# Nanobody recognition of a DUF1214 protein

The target is a DUF1214 domain-containing protein from Flavobacterium psychroterrae, possibly represented here by just one domain.

Target sequence: MDPKSEYVISGKKLDAKYWSITAYDENGFLIKNPINKYSYNLEDVKYEADSISYKINLSGVEKKENWLPINDVKKATLIIRLYLPSEKVRDNLTVETLPTIQKVK

The site spans target residues Lys75 to Pro99 and includes a strand (Thr77 to Tyr83), a helix bearing Glu87, Arg90 and Asp91, and the loop that follows. The binder is a nanobody, numbered sequentially rather than by an antibody scheme.

Starting binder: QVQLQESGGGLVQPGGSLRLSCAASGSIASDYAMGWYRQTPGNQRELVATILSIGLQLYADSLKGRFTISRENAENTVYLQMNSLKPEDTAIYYCKYSEVTRSGRDLDYWGQGTQVTVSS

Predicted complex (target, then binder):
Amino acid sequence: MDPKSEYVISGKKLDAKYWSITAYDENGFLIKNPINKYSYNLEDVKYEADSISYKINLSGVEKKENWLPINDVKKATLIIRLYLPSEKVRDNLTVETLPTIQKVK
Amino acid sequence: QVQLQESGGGLVQPGGSLRLSCAASGSIASDYAMGWYRQTPGNQRELVATILSIGLQLYADSLKGRFTISRENAENTVYLQMNSLKPEDTAIYYCKYSEVTRSGRDLDYWGQGTQVTVSS
């Protein structure tokens, strides 16, 4: 991902005991930022009105909700971690069941 | 019609490292997921790591950051770097390729599996 661009991660709750989404720089380090926010998980992400869907804003410019900063790096990488996913989630980890990412700017 | 070629397994001592590779060929979609699962006798296969063509990575949390999945941009090849290996990592590791057709169906392809054995 290009850190000067802006992206939106759109997803739904995964049926797992725990999940998180974290951004890293090209060397595998957390991306230093002014709000010390490095990840979102099933408990701290703000959900849409359906209480299932969420959008996470990847940008070098502050956003109002679910902001995940990605500035000051050559390349940013997103990592999802799952703990104890259901059989359905585990067996159907496809582009259809994983979050999508869309460049918005 | 996707073919997967796995390599890199073998015998290694605890604390050691191995790098698995999986090359996909054939009719590769523009949007796909490739990843690794592992299986021990008598158990269901479990997720190790998955990477999407857009670079999004997903890991089983139980790995504690010891494994890294990566993809070559110009190739449809994924790698699993396994560090700090433990005896409990002993398993057959399978490469999986997944795509969703225009009709919305999942198409999954599996590799032949490669044995990783961690033992003194």
């Amino acid at each position: 991902m290009d850190p000067k661009s802006e992206y939106v991660i759109s997803g739904k709750k995964l049926d797992a005991k725990y999940w998180s989404i974290t951004a890293y720089d090209e060397n595998g380090f957390l991306i230093k930022n002014p709000i010390n926010k490095y990840s979102y998980n099933l408990e701290d992400v703000k959900y849409e009105a359906d209480s299932i869907s969420y959008k996470i804003n990847l940008s070098g410019v502050e956003k109002k909700e679910n902001w995940l900063p990605i500035n000051d790096v050559k390349k940013a990488t997103l990592i999802i971690r799952l703990y104890l996913p259901s059989e359905k989630v585990r067996d159907n980890l496809t582009v259809e069941t994983l979050p999508t990412i869309q460049k918005v700017k | 019609q996707v073919q997967l070629q796995e390599s890199g397994g073998g015998l290694v001592q605890p604390g050691g490292s191995l790098r698995l590779s999986c090359a996909a060929s054939g009719s590769i979609a523009s949007d796909y997921a490739m990843g690794w699962y592992r299986q021990t006798p008598g158990n269901q296969r479990e997720l190790v790591a998955t990477i999407l063509s857009i670079g999004l990575q997903l890991y089983a949390d139980s790995l504690k950051g010891r494994f890294t999945i990566s993809r070559e941009n110009a190739e449809n090849t994924v790698y699993l770097q396994m560090n700090s290996l433990k005896p409990e990592d002993t398993a057959i590791y399978y490469c999986k390729y997944s795509e969703v057709t225009r009709s919305g169906r999942d198409l999954d392809y599996w590799g032949q599996g490669t044995q990783v054995t961690v033992s003194s």

Every structure and binding effect described here is predicted by computation, not measured. Mutations are always in the binder, and each variant is built on and compared with the best design so far, the template. The first template has no reliable placement on the target.

1. Thr50Ser removes a methyl group from a CDR2 residue whose contacts are as yet undefined. Carrying it, the binder is predicted to bind worse than the template. Its placement remains uncertain, so no contact explains the decline.

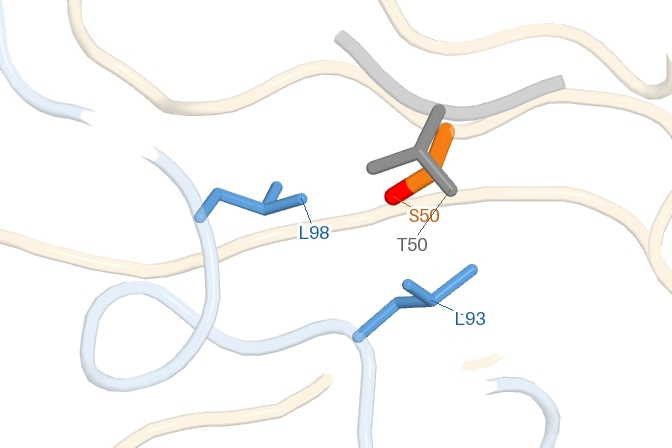
Thr50Ser with target Leu93 and Leu98; in the close-ups, old side chains are gray, new ones orange and target residues blue. Each close-up shows one of several predicted models, with close polar atoms joined by dashes; some don't hold up in repeat predictions, and the text doesn't count them.

2. Gly55Ala + Val100Ile enlarges one residue in CDR2 and one in CDR3, neither with known partners. Relative to the template, the pair weakens the predicted association. Again no dependable complex emerges, and the cause is unresolved.

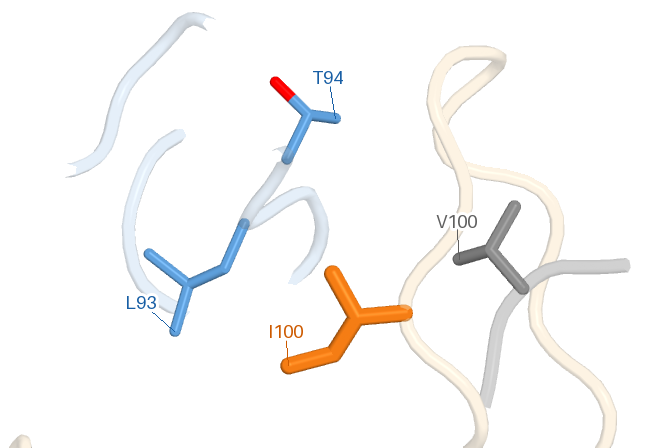
Val100Ile with target Leu93 and Thr94, the old binder superimposed on the new pose.

3. Gln57Met + Ser98Asn replaces polar residues in CDR2 and CDR3, also without established contacts. Following these mutations, the modelled complex is far more stable, and the variant becomes the template. Met57 forms backbone hydrogen bonds with target Leu78 and Ile80 and rests against Ile79. Asn98 lies against target Thr94 and hydrogen-bonds to the Val95 backbone. The binder plausibly gains anchors on both strand and loop, though their separate contributions are unknown.

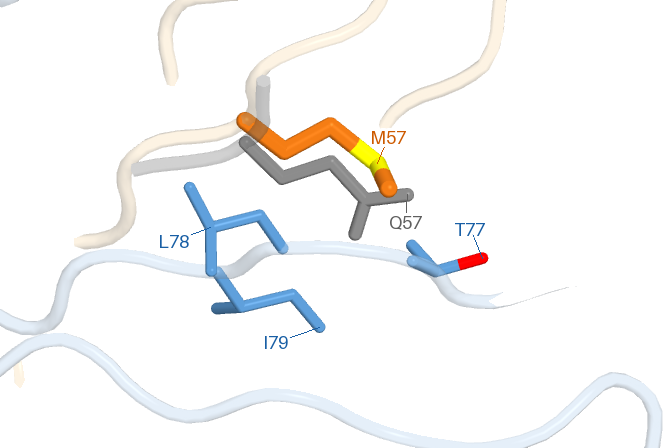
Gln57Met with target Thr77, Leu78 and Ile79.

4. Ala33Leu + Met57Phe + Tyr59Glu alters CDR1 and CDR2. Ala33 grazes target Val95 and Leu98. Met57 and Tyr59 both lean on target Ile79, and Tyr59 extends the backbone pairing to Leu82. With all three present, the binder's hold is expected to loosen greatly. The binding mode becomes uncertain, perhaps through added bulk or a charge beside nonpolar Ile79.

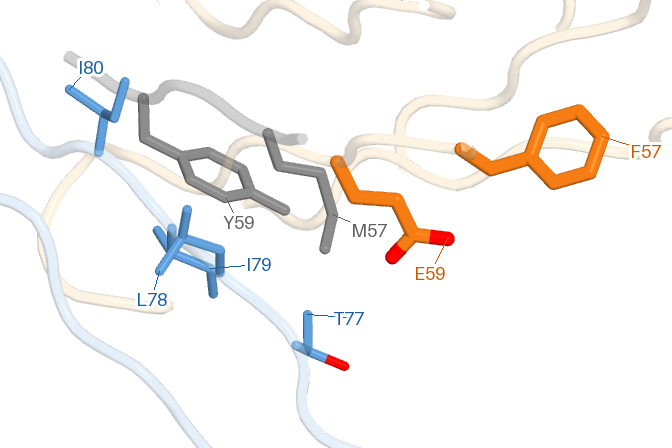
Met57Phe + Tyr59Glu with target Thr77 to Ile80, the variant superimposed on the earlier design's pose.

5. Tyr59Arg + Val100His + Asp108Thr replaces the ring on target Ile79, a valine touching target Val95 and Glu96, and an aspartate brushing target Thr94. Carrying these, the binder is predicted to bind far worse than the template. No clear arrangement survives. Making two nonpolar contacts more polar is a possible cause.

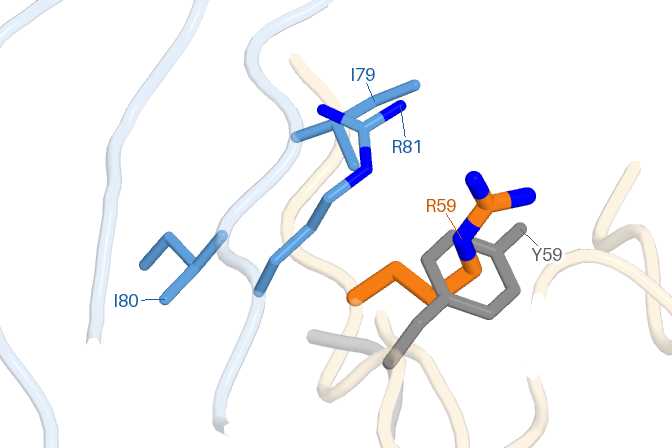
Tyr59Arg with target Ile79, Ile80 and Arg81.

6. Leu56Met + Val100Ile is chemically conservative. Leu56 nestles among target Leu78, Ile80 and Ile101, while Val100 meets the target loop. Relative to the template, the pair sharply weakens the computed association. The binder loses its defined position, suggesting that shape matters as well as hydrophobicity at one or both sites.

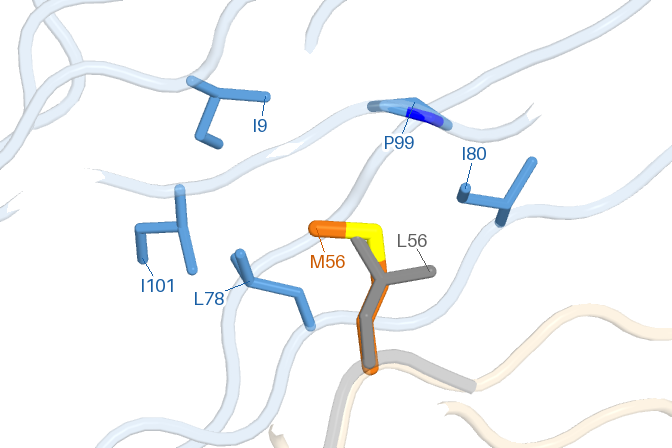
Leu56Met with target Ile9, Leu78, Ile80, Pro99 and Ile101.

7. Tyr32Arg + Tyr59Arg + Asp106Glu changes a residue skimming target Val95, the ring on target Ile79, and an aspartate that touches target Thr94 near the like-charged Glu96. Following these mutations, the predicted complex is much less stable. Its geometry is unresolved. Each variant replacing Tyr59 so far has this result, which implicates the tyrosine without isolating it.

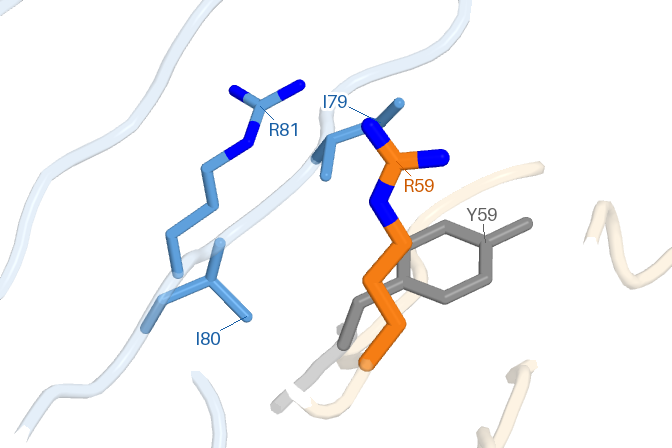
Tyr59Arg with target Ile79, Ile80 and Arg81.

8. Ala33Val adds two methyl groups to a CDR1 side chain that hardly reaches target Val95 and Leu98. Provided it is present, the predicted hold tightens, and this variant becomes the template. Val33 fits against target Thr94, Val95 and Leu98, probably filling space that alanine leaves empty. Binder Gly55 also gains a backbone hydrogen bond to target Leu78, while binder Ile54 and Leu56 leave target Ile101.

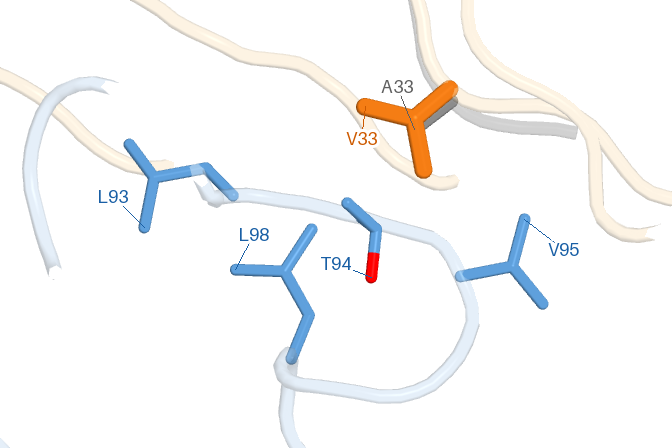
Ala33Val with target Leu93, Thr94, Val95 and Leu98.

9. Met57Tyr + Leu58Ile + Asn98Leu alters the strand-pairing methionine, its neighbour on target Ile80, Leu82 and Leu93, and the amide bonded to target Val95. Carrying these, the binder is predicted to bind worse than the template. Tyr57 keeps the pairing and adds target Thr77, and Ile58 keeps its partners. Leu98 touches target Thr94 and Val95 but has no side-chain hydrogen bond, and binder Val33 loses both of those residues. A poorer fit to the loop may outweigh the gains.

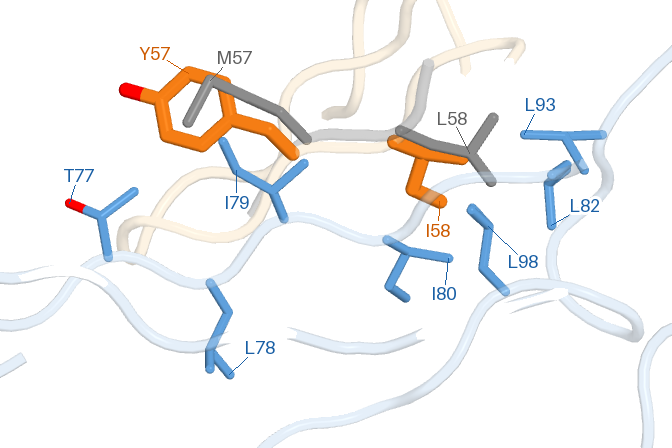
Leu58Ile + Met57Tyr with target Thr77 to Ile80, Leu82, Leu93 and Leu98.

10. Asn98Thr alone replaces the CDR3 amide that lies on target Thr94 and bonds to the Val95 backbone. Relative to the template, it greatly weakens the predicted association. No trustworthy pose remains. Threonine is polar too, but its shorter, branched side chain probably cannot make the same bond.

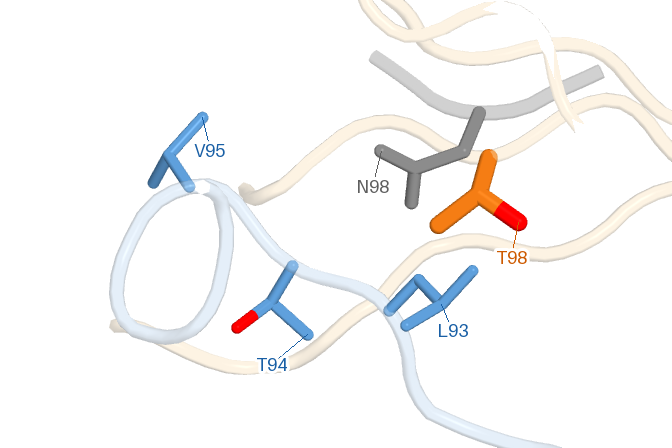
Asn98Thr with target Leu93, Thr94 and Val95.

11. Asn98Thr + Val100Arg + Gly104Arg combines that mutation with two arginines. Val100 touches target Glu96, and Gly104 has no lasting partner. Following these changes, the modelled complex is far less stable. Arg100 forms a salt bridge with target Glu96, but Arg104 finds no steady contact and Thr98 only grazes target Val95. Binder Val33 also loses target Thr94 and Val95. The ion pair apparently cannot compensate for the disturbed loop contacts.

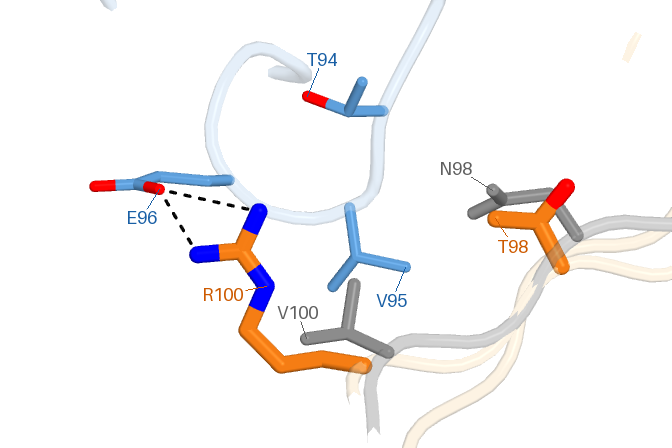
Val100Arg + Asn98Thr with target Thr94, Val95 and Glu96.

12. Met57Leu puts a branched side chain in place of the flexible one on target Ile79. With it present, the hold is expected to loosen. Backbone pairing persists, but Leu57 contacts target Thr77 instead of Ile79. Binder Val33 loses target Thr94 and binder Leu58 loses target Leu93, so in this setting leucine seems to seat the binder less snugly.

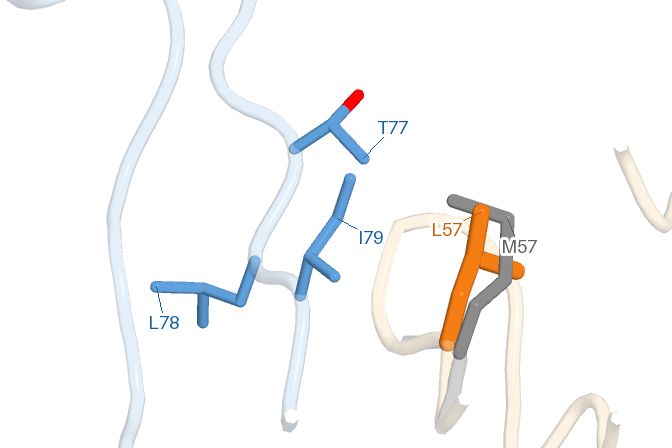
Met57Leu with target Thr77, Leu78 and Ile79.

13. Met57Leu + Leu58Val + Asp106Val repeats that mutation, shortens the residue on target Ile80, Leu82 and Leu93, and removes a charge beside target Thr94. Carrying all three, the binder is predicted to bind better, and it becomes the template. Leu57 now touches both target Thr77 and Ile79, Val58 retains Ile80 and Leu82, and Val106 rests on Thr94. Binder Leu52 and Leu56 gain target Val95 and Pro99, respectively, and the Asn98 bond moves to the target Leu93 backbone. Because Met57Leu alone is unfavorable, the gain requires one or both valines. Val58 may let the strand settle, while Val106 removes an acid from the vicinity of target Glu96.

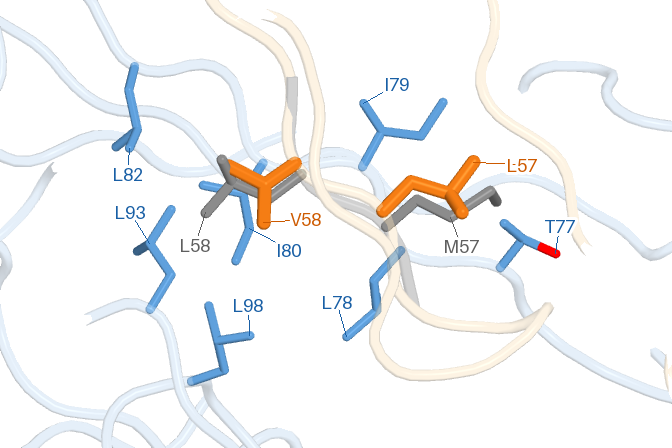
Met57Leu + Leu58Val with target Thr77 to Ile80, Leu82, Leu93 and Leu98.

14. Val33Trp + Leu56Ile + Leu57Val reshapes three nonpolar contacts. Val33 touches target Thr94 and Val95; Leu56 touches target Leu78, Ile80, Leu98 and Pro99; and Leu57 spans target Thr77 and Ile79. Relative to the template, the set greatly weakens the predicted association. Ile56 keeps only Leu78, and Val57 loses Thr77. Trp33 lies on target Leu93 and Thr94 and bonds to the Leu93 backbone, contacts that binder Asn98 loses. Displacement by the large ring and thinner CDR2 packing may both contribute.

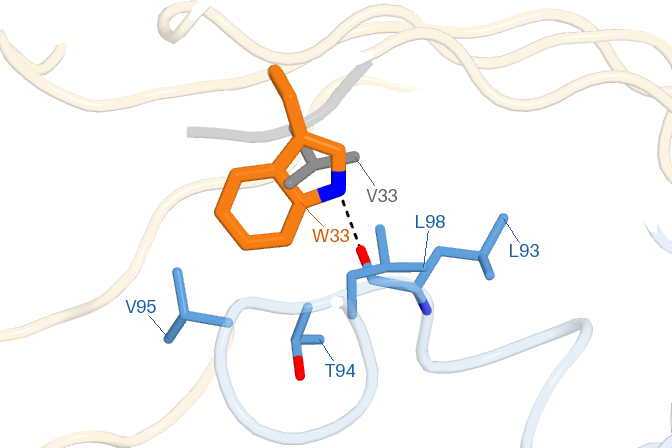
Val33Trp with target Leu93, Thr94, Val95 and Leu98.

15. Arg105Gly + Asp108Asn removes two CDR3 charges, neither in sustained contact with the target. Following these mutations, the computed complex is about equally stable, and the template is retained. The new residues make no steady contacts either, which probably explains the tolerance.

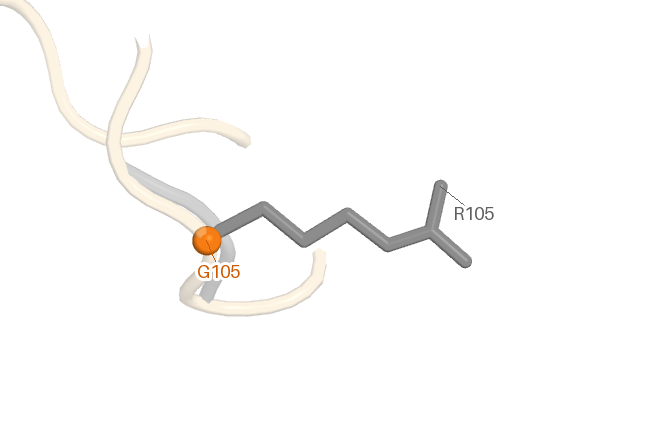
Arg105Gly, with no target residue near enough to be drawn.

16. Asp31Val + Leu56Tyr + Tyr59Phe changes a CDR1 residue just reaching target Val95, the leucine among target Leu78, Ile80, Leu98 and Pro99, and the ring on target Ile79. With these present, the predicted hold loosens greatly. The binder has no reliable placement. Tyr56 may be too large for its hydrophobic surroundings, although the other mutations cannot be excluded.

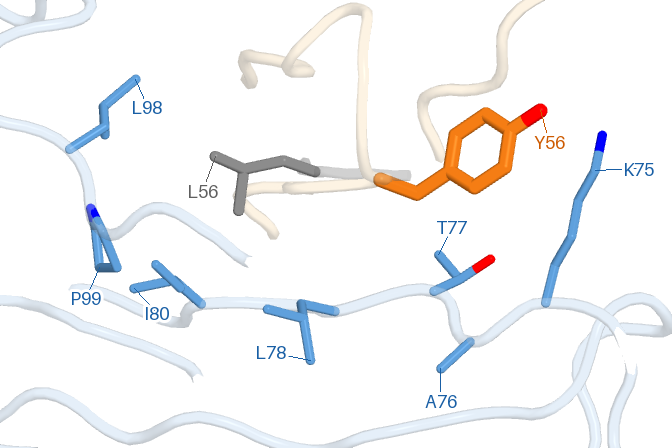
Leu56Tyr with target Lys75 to Leu78, Ile80, Leu98 and Pro99.

The best design is variant 13, which differs from the start by Ala33Val + Gln57Leu + Leu58Val + Ser98Asn + Asp106Val. It has a confidently modelled interface and is predicted to bind far better than the starting nanobody.

Final binder: QVQLQESGGGLVQPGGSLRLSCAASGSIASDYVMGWYRQTPGNQRELVATILSIGLLVYADSLKGRFTISRENAENTVYLQMNSLKPEDTAIYYCKYNEVTRSGRVLDYWGQGTQVTVSS

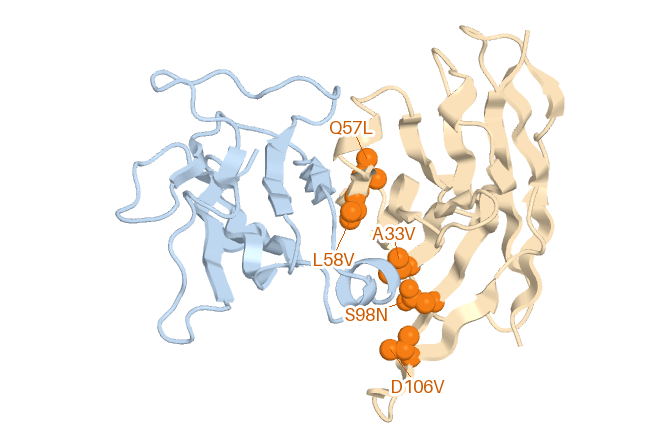
The final complex, with the target pale blue, the binder pale orange and side chains that differ from the start as orange spheres.

Against this target, the predictions favor a CDR2 that pairs with the target strand, with binder Gly55, Leu57, Tyr59 and adjoining framework Asp61 bonding to the backbone of target Leu78, Ile80 and Leu82. Binder position 57 suits methionine, or leucine when accompanied by Val58 and Val106. Leu56 and Tyr59 are best kept, since every variant replacing either fares far worse, although neither is mutated alone.

At the target loop, the models favor compact nonpolar side chains at binder positions 33, 100 and 106, and asparagine at 98 to reach the backbone. Binder Leu47, Thr50 and Leu52 cover the loop's hydrophobic residues, while binder Tyr37, Gln44, Arg45 and Lys96 hydrogen-bond to the target helix. The predictions argue against threonine at binder position 98 and, less directly, against bulky residues at 33 or 56 and charges at 59.